# Mutational analysis of a nanobody designed against ribosomal protein S15a

A helical tryptophan, with its broad aromatic ring, is the most distinctive residue of the site examined here, which also takes in a neighbouring loop and parts of nearby strands. The target was 40S ribosomal protein S15a from Phaeomonas parva, and the binder was a nanobody of 123 residues. All structures and effects on binding were computed, and none was measured.

Target sequence: MVRMSTLADALKTISNAEKRGKRQVVVRPCSKVIIKFLQYMQKNGYIGEFTVVDDHRAGKIVVELTGRINKCGIISPRFDASVADMEKWTNSLLPSRQFGHVMLTTTFGIMDHHEARRRKTGGKIIGFFY

Starting nanobody: QVQLQESGGGLVQAGGSLRLSCAASGRTSSLFWMGWFRQAPGKEREFVTAIILDGGLTNYADSVKGRFTISRDNAKNTAYLQMNSLKPEDTAVYYCAGEGLGGNIEGGFPKYWGQGTQVTVSS

Co-folded model of the target and the binder:
Amino acid sequence: MVRMSTLADALKTISNAEKRGKRQVVVRPCSKVIIKFLQYMQKNGYIGEFTVVDDHRAGKIVVELTGRINKCGIISPRFDASVADMEKWTNSLLPSRQFGHVMLTTTFGIMDHHEARRRKTGGKIIGFFY
Amino acid sequence: QVQLQESGGGLVQAGGSLRLSCAASGRTSSLFWMGWFRQAPGKEREFVTAIILDGGLTNYADSVKGRFTISRDNAKNTAYLQMNSLKPEDTAVYYCAGEGLGGNIEGGFPKYWGQGTQVTVSS
Repeated sequence: MVRMSTLADALKTISNAEKRGKRQVVVRPCSKVIIKFLQYMQKNGYIGEFTVVDDHRAGKIVVELTGRINKCGIISPRFDASVADMEKWTNSLLPSRQFGHVMLTTTFGIMDHHEARRRKTGGKIIGFFY
Repeated sequence: QVQLQESGGGLVQAGGSLRLSCAASGRTSSLFWMGWFRQAPGKEREFVTAIILDGGLTNYADSVKGRFTISRDNAKNTAYLQMNSLKPEDTAVYYCAGEGLGGNIEGGFPKYWGQGTQVTVSS
């Protein structure tokens, strides 16, 4: 089982800051998976801008919070989700069919379930936000 | 907060079958999935299978697909692993495991674990 602790820690930090009404939060370390997750959250209006900061270590990310996140987190282990089962996964993980995003790693990269459906690809589920 | 208790391990001949059970107690409403990992002598603990408690979606490691079936009885807070067509390579300690939605994962493993039950498949 591959370790997922840095993404889980980042999403927990964001979720806690959102609950406390903070306008900004710092997450560490910077990683490709964390950045991609944040890009999808930003693109879909769940967070504001974020900035990668070189701290001469593994980096950090400063994230603007908008109060629009209800919940986010990882799913472990990374369950295989086929195209045929995608609807069942979204029904299990999200509060409604039209609300929220399931994040996957696929052979085409990290994406949400909407993009995975458009590409007709399955993948491994890594997390969610709504 | 959640305790997991396995049962059903033992010695079985190759080609045989065995059924494991895992009962959850404590704050079981916080569980999102239950499943099994296994650890053969000298190897790392590896994922075998899991079931999502709400809705019943399952995943299986490639090495057990078609031979193992996971199911659950939510009223009893119990997951079952039916192991068919067992091979000597399936010999391992089998650990029940579980985690909540968005749970805190330390070291890449779920938070809740059973004590393990030995499964031995003889040639």

Residues are numbered sequentially along each chain, without an antibody numbering scheme. At each step, a script mutated the best design so far, termed the current lead, and the variant was compared with it. The starting design could not be placed reliably on the target.

## 1. A50R, G107E and G108P

Combining A50R in CDR2 with G107E and G108P in CDR3 was predicted to be deleterious. The mutations added charged bulk and removed flexible glycines, but neither design had a dependable binding geometry, so contacts could not explain the result. The starting design remained the current lead.

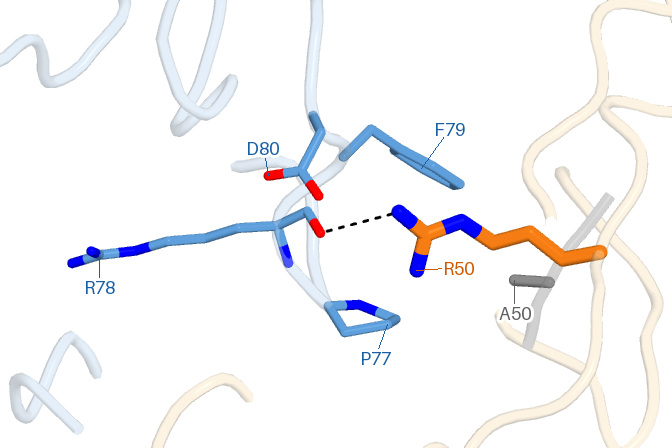
Binder mutation A50R is shown near target P77, R78, F79 and D80, with the old side chain gray, the new one orange and target residues blue. Throughout, dashed lines are the polar contacts of just the one model drawn; the text goes by what most predictions agree on, which may be fewer bonds.

## 2. I52V and E99Q

With I52V in CDR2 and E99Q in CDR3, the variant came out ahead in the prediction. A defined interface emerged, in which binder V52 rested against target W89 and binder Q99 grazed target S76. The shorter hydrophobic side chain may have fitted better beside the tryptophan, or removing a negative charge may have helped; the two effects were not separated. Both mutations were carried forward.

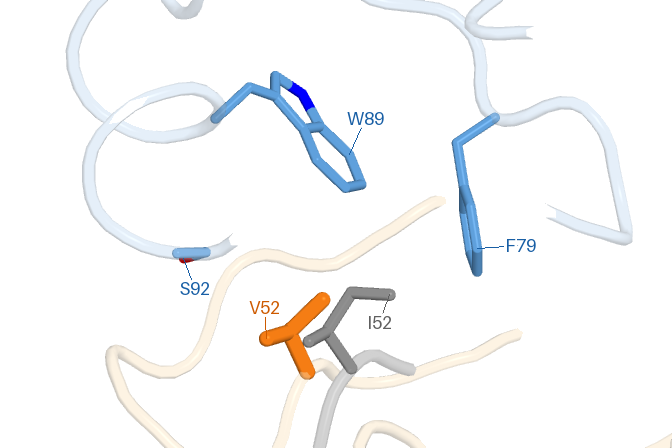
Binder mutation I52V is shown with target F79, W89 and S92.

## 3. F32H and Q99L

The pairing of F32H in CDR1 with Q99L in CDR3 was predicted to be strongly deleterious. Binder F32 had lain against target L93, and Q99 had lightly touched target S76, but the variant could no longer be positioned with confidence. A smaller, more polar ring may have been a poor partner for leucine, although the loss of the glutamine amide could also have been responsible. Neither mutation was retained.

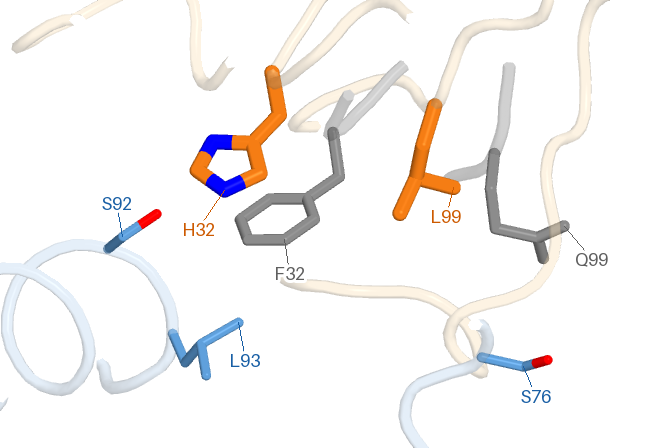
Binder mutations F32H and Q99L are shown with target S76, S92 and L93.

## 4. L57M

L57M, in CDR2, was predicted to be beneficial. The leucine had contacted D85, K88 and W89 on the target helix, whereas methionine kept only K88 and W89. Elsewhere, binder F32 gained contact with target I75 and binder N59 formed a hydrogen bond to the backbone of target R78, while the backbone of binder G108 lost its hydrogen bond to target S76. The flexible, unbranched methionine may have let neighbouring residues settle more favorably. This variant became the current lead.

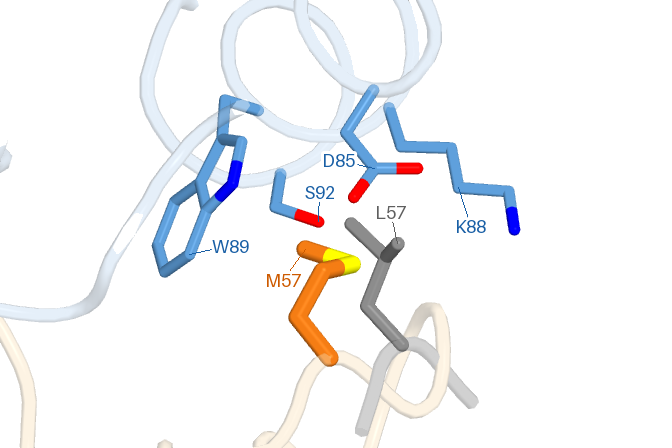
Binder mutation L57M is shown with target D85, K88, W89 and S92.

## 5. G102T, I105W and G108L

The CDR3 mutations G102T, I105W and G108L were together predicted to be neutral. Binder G102 had skimmed target residues K71 to I74 and F128, while threonine brushed only K71. Binder residue 105 moved from target I74 to K12, and residue 108 exchanged a faint contact with target S76 for packing against M4 and S5. The nanobody shifted, and its F32 lost contact with target W89. Gains and losses apparently cancelled, and the current lead stood.

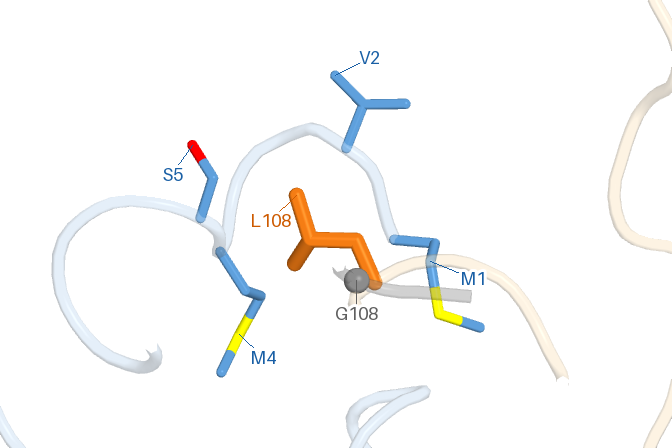
Binder mutation G108L is shown with target M1, V2, M4 and S5.

## 6. V52R, L101T and F109W

A variant bearing V52R in CDR2, with L101T and F109W in CDR3, came out far behind in the prediction. Binder V52 had nestled against target F79 and W89, and binder L101 against target L93 and F128, while F109 had no persistent partner. After mutation, no reliable complex was obtained. Placing charged or polar groups against these hydrophobic surfaces was a plausible cause, though no single mutation could be blamed. All three were discarded.

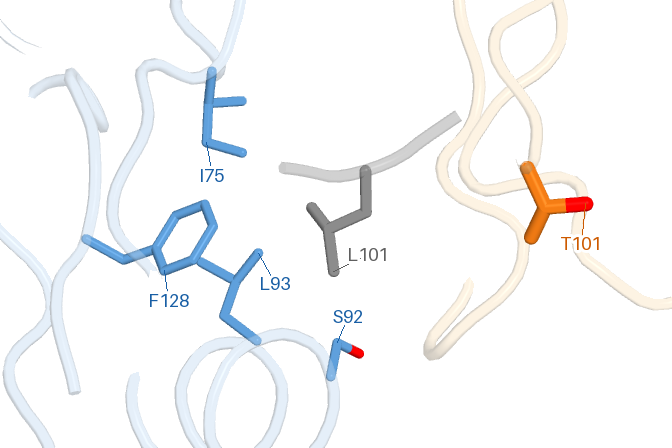
Binder mutation L101T is shown with target I75, S92, L93 and F128, with the variant overlaid on the earlier design's pose.

## 7. F32Y

The prediction for F32Y, in CDR1, was neutral. Phenylalanine had contacted target I75, W89, S92 and L93; tyrosine kept S92 and L93 and formed a hydrogen bond to S92. Binder N104 also gained a hydrogen bond to target K12, but the backbone of binder D54 lost one to target S92. The new polar interactions seemed only to offset what was given up, and F32 was kept.

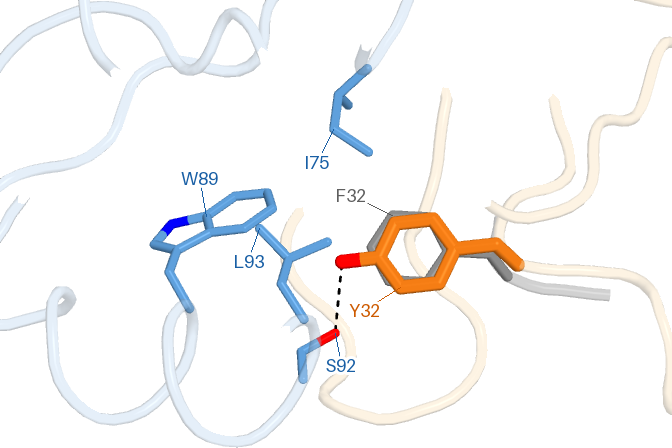
Binder mutation F32Y is shown with target I75, W89, S92 and L93.

## 8. W33V and M57E

Introducing W33V in CDR1 and M57E in CDR2 was predicted to be highly deleterious. Binder W33 had covered target S76, P77 and F79 and hydrogen-bonded to the S76 backbone, while binder M57 had lain along target K88 and W89. The variant had no trustworthy placement. Valine lacks both the large ring and its hydrogen-bond donor, and glutamate probably suited W89 poorly despite the nearby lysine. Either change could have caused the decline, and neither was kept.

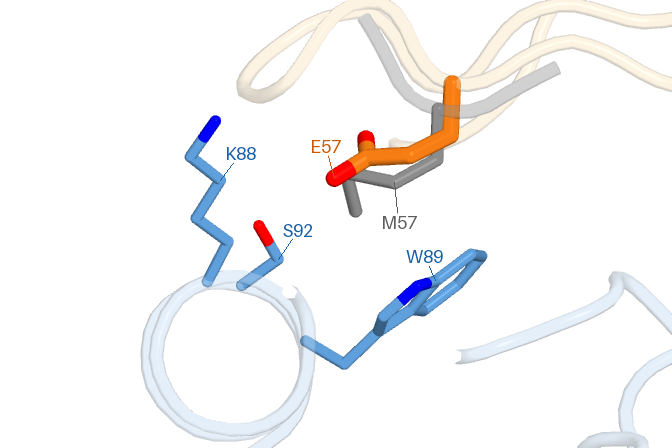
Binder mutation M57E is shown with target K88, W89 and S92.

## 9. G102E

G102E, in CDR3, came out ahead in the prediction. In place of glycine's glancing contacts with target K71 to I74 and F128, glutamate formed a salt bridge with K71. Binder M57 also reached target D85, while binder W33 stopped packing against target S76. Charge pairing was the likely benefit, consistent with the lack of gain when uncharged threonine occupied this position alongside other mutations in step 5. E102 was carried forward.

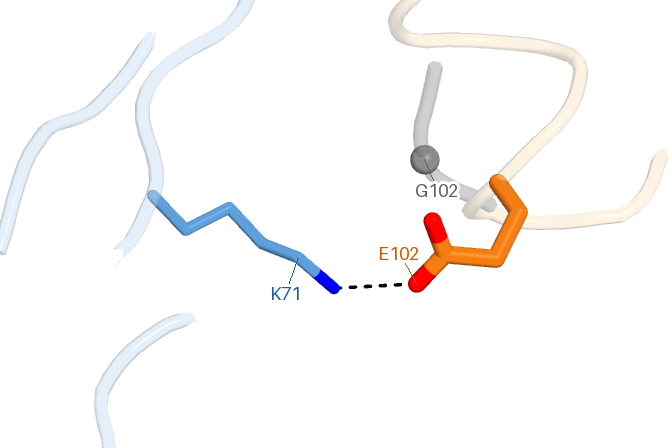
Binder mutation G102E is shown with target K71, with the old binder overlaid on the new pose.

## 10. E106D, F109P and K111T

Together, the CDR3 mutations E106D, F109P and K111T were predicted to be beneficial. Binder residue 106 traded marginal contacts with target M4 and K12 for equally light ones with A8 and K12. Binder F109 had grazed target V2, whereas proline had no lasting partner, and residue 111 had none before or after. These contacts did not explain the gain, which may have arisen from loop conformation. All three mutations entered the current lead.

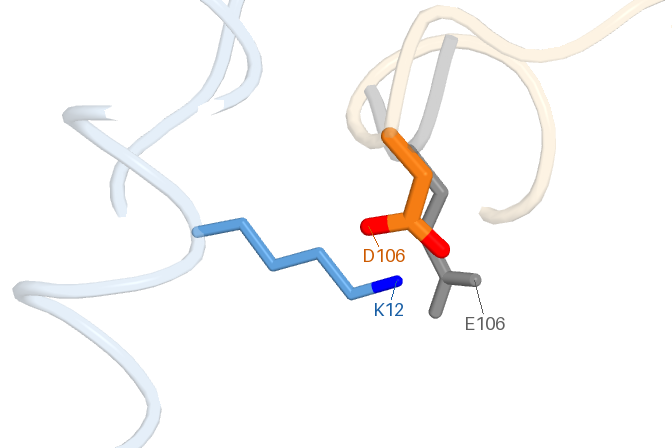
Binder mutation E106D is shown with target K12.

## 11. M57L

Restoring leucine in CDR2 through M57L put the variant far behind in the prediction. Both side chains contacted target D85, K88 and W89, but the nanobody shifted. It lost the backbone hydrogen bonds from its G55 to target K88 and from its T58 to target D80, along with the packing of its N59 against target P77. A hydrogen bond from the binder D54 backbone to target S92 and contact between binder L101 and target F128 evidently did not compensate. As in step 4, methionine appeared to seat CDR2 better than branched leucine, and it was retained.

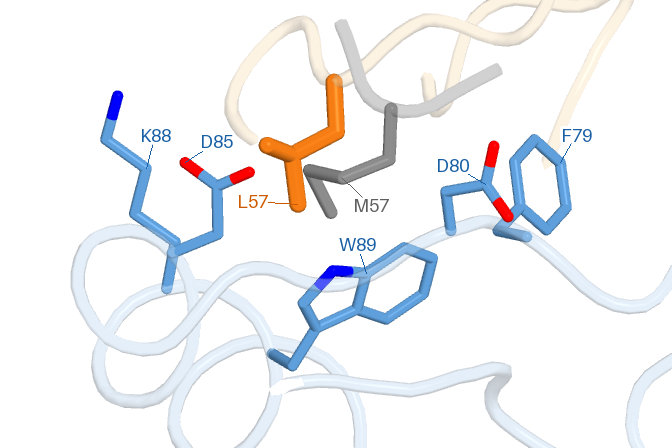
Binder mutation M57L is shown with target F79, D80, D85, K88 and W89.

## 12. G100S

G100S, in CDR3, was predicted to be neutral. Neither glycine nor serine engaged the target consistently, suggesting that a small side chain was tolerated here but had nothing to offer. The current lead was unchanged.

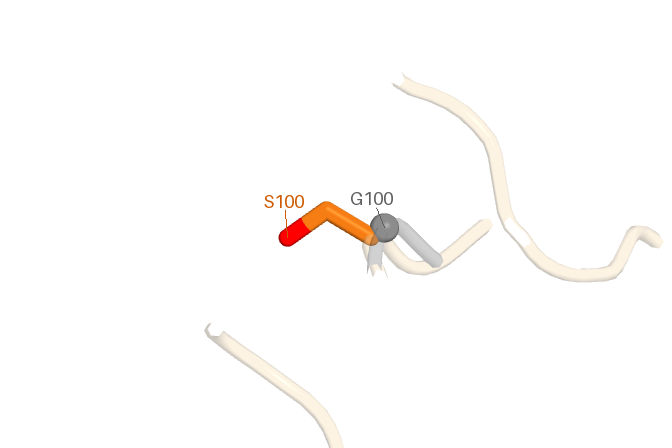
Binder mutation G100S is shown, with no target residue close enough to be drawn.

## 13. P110E

For P110E, in CDR3, the predicted effect was strongly deleterious. Neither residue had a stable target contact, yet the nanobody moved. Its G55 and T58 lost their backbone hydrogen bonds to target K88 and D80, respectively, and its M57 parted from target D85. Proline restricts the backbone and may have held CDR3 in a shape that supported the wider interface. P110 was kept.

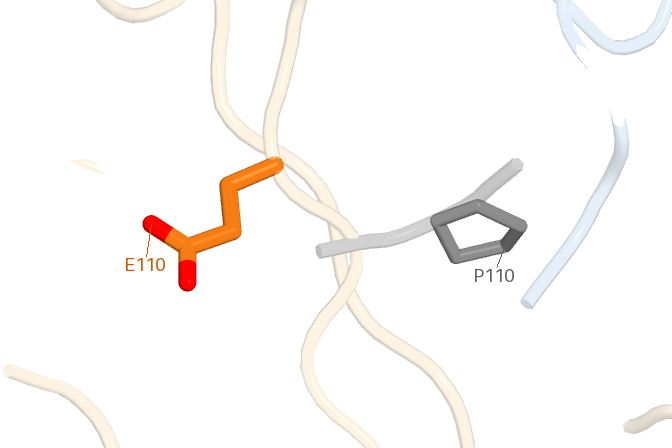
Binder mutation P110E is shown with the old binder overlaid on the new pose and no target residue close enough to be drawn.

## 14. N59F

N59F, in CDR2, fell well behind the current lead in the prediction. Asparagine had fitted against target P77, R78 and F79 and hydrogen-bonded to the R78 backbone. Phenylalanine, unable to form that bond, contacted target F79 and W89 in a shifted complex. Binder V52 lost both of those aromatic partners, and binder G55 lost its hydrogen bond to target K88, although binder F32 gained contact with target S92. The ring seemed to displace existing packing, and the mutation was rejected.

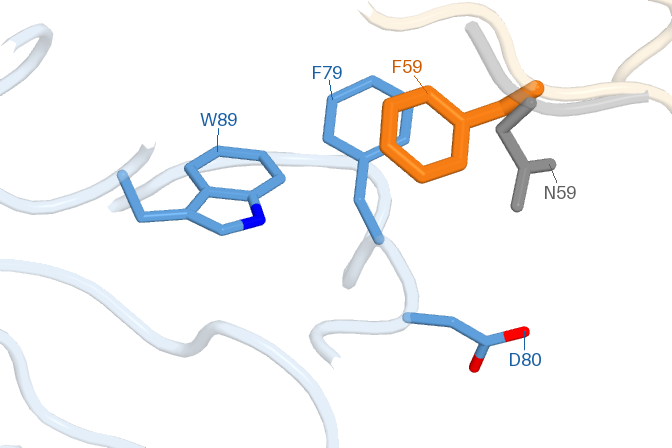
Binder mutation N59F is shown with target F79, D80 and W89, with the old binder overlaid on the new pose.

## 15. G107A

The CDR3 mutation G107A was predicted to be markedly deleterious. Glycine had only brushed target A8 and I74, whereas alanine pressed against I74. Meanwhile, binder I105 lost contact with target G73, and binder M57 with target D85. The loop may have needed glycine's small size or backbone freedom, an interpretation compatible with step 1, although G107E was not isolated there. G107 was retained.

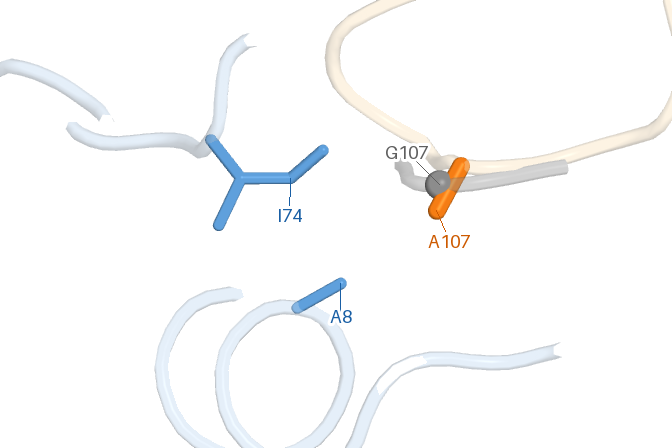
Binder mutation G107A is shown with target A8 and I74.

## The final design and the requirements of the site

The best design overall was that of step 10, carrying I52V, L57M, E99Q, G102E, E106D, F109P and K111T. It came out far ahead of the start in the prediction, with a confidently modelled interface.

Final nanobody: QVQLQESGGGLVQAGGSLRLSCAASGRTSSLFWMGWFRQAPGKEREFVTAIVLDGGMTNYADSVKGRFTISRDNAKNTAYLQMNSLKPEDTAVYYCAGQGLEGNIDGGPPTYWGQGTQVTVSS

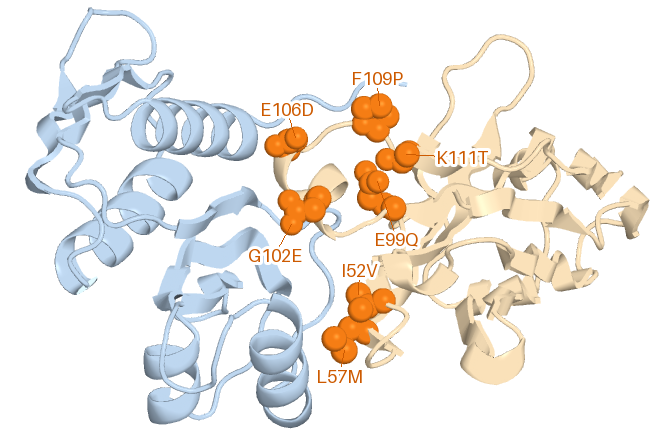
The whole final complex is shown with the target pale blue, the binder pale orange and side chains that differ from the start as orange spheres.

The predictions favored hydrophobic coverage of target W89 and F79. Binder F32, V52 and M57 surrounded the tryptophan, while W33, A50 and V52 met the phenylalanine. Flexible methionine was preferred to leucine at binder position 57, and tyrosine was tolerated at position 32. Binder F47 against target P77, and binder I105 against target G73 and F128, extended this packing.

The favored design also satisfied the backbone of the target loop, with hydrogen bonds from binder W33 and N104 to S76, from N59 to R78, and from the T58 backbone to D80. The backbone of binder G55 bonded to target K88 on the helix, and an acidic side chain at binder position 102 suited target K71. Binder K65 remained near the like-charged target K124, a possible repulsion that was not tested.

The predictions argued against aromatic bulk at binder position 59 and against replacing G107 or P110, despite their limited direct contact. Less certainly, because the mutations were made in combination, they disfavored shrinking binder W33 or placing charged or more polar residues at binder positions 52, 57 and 101. Overall, they favored close-fitting hydrophobic side chains around the target's aromatic residues, with the CDR2 hydrogen bonds left intact.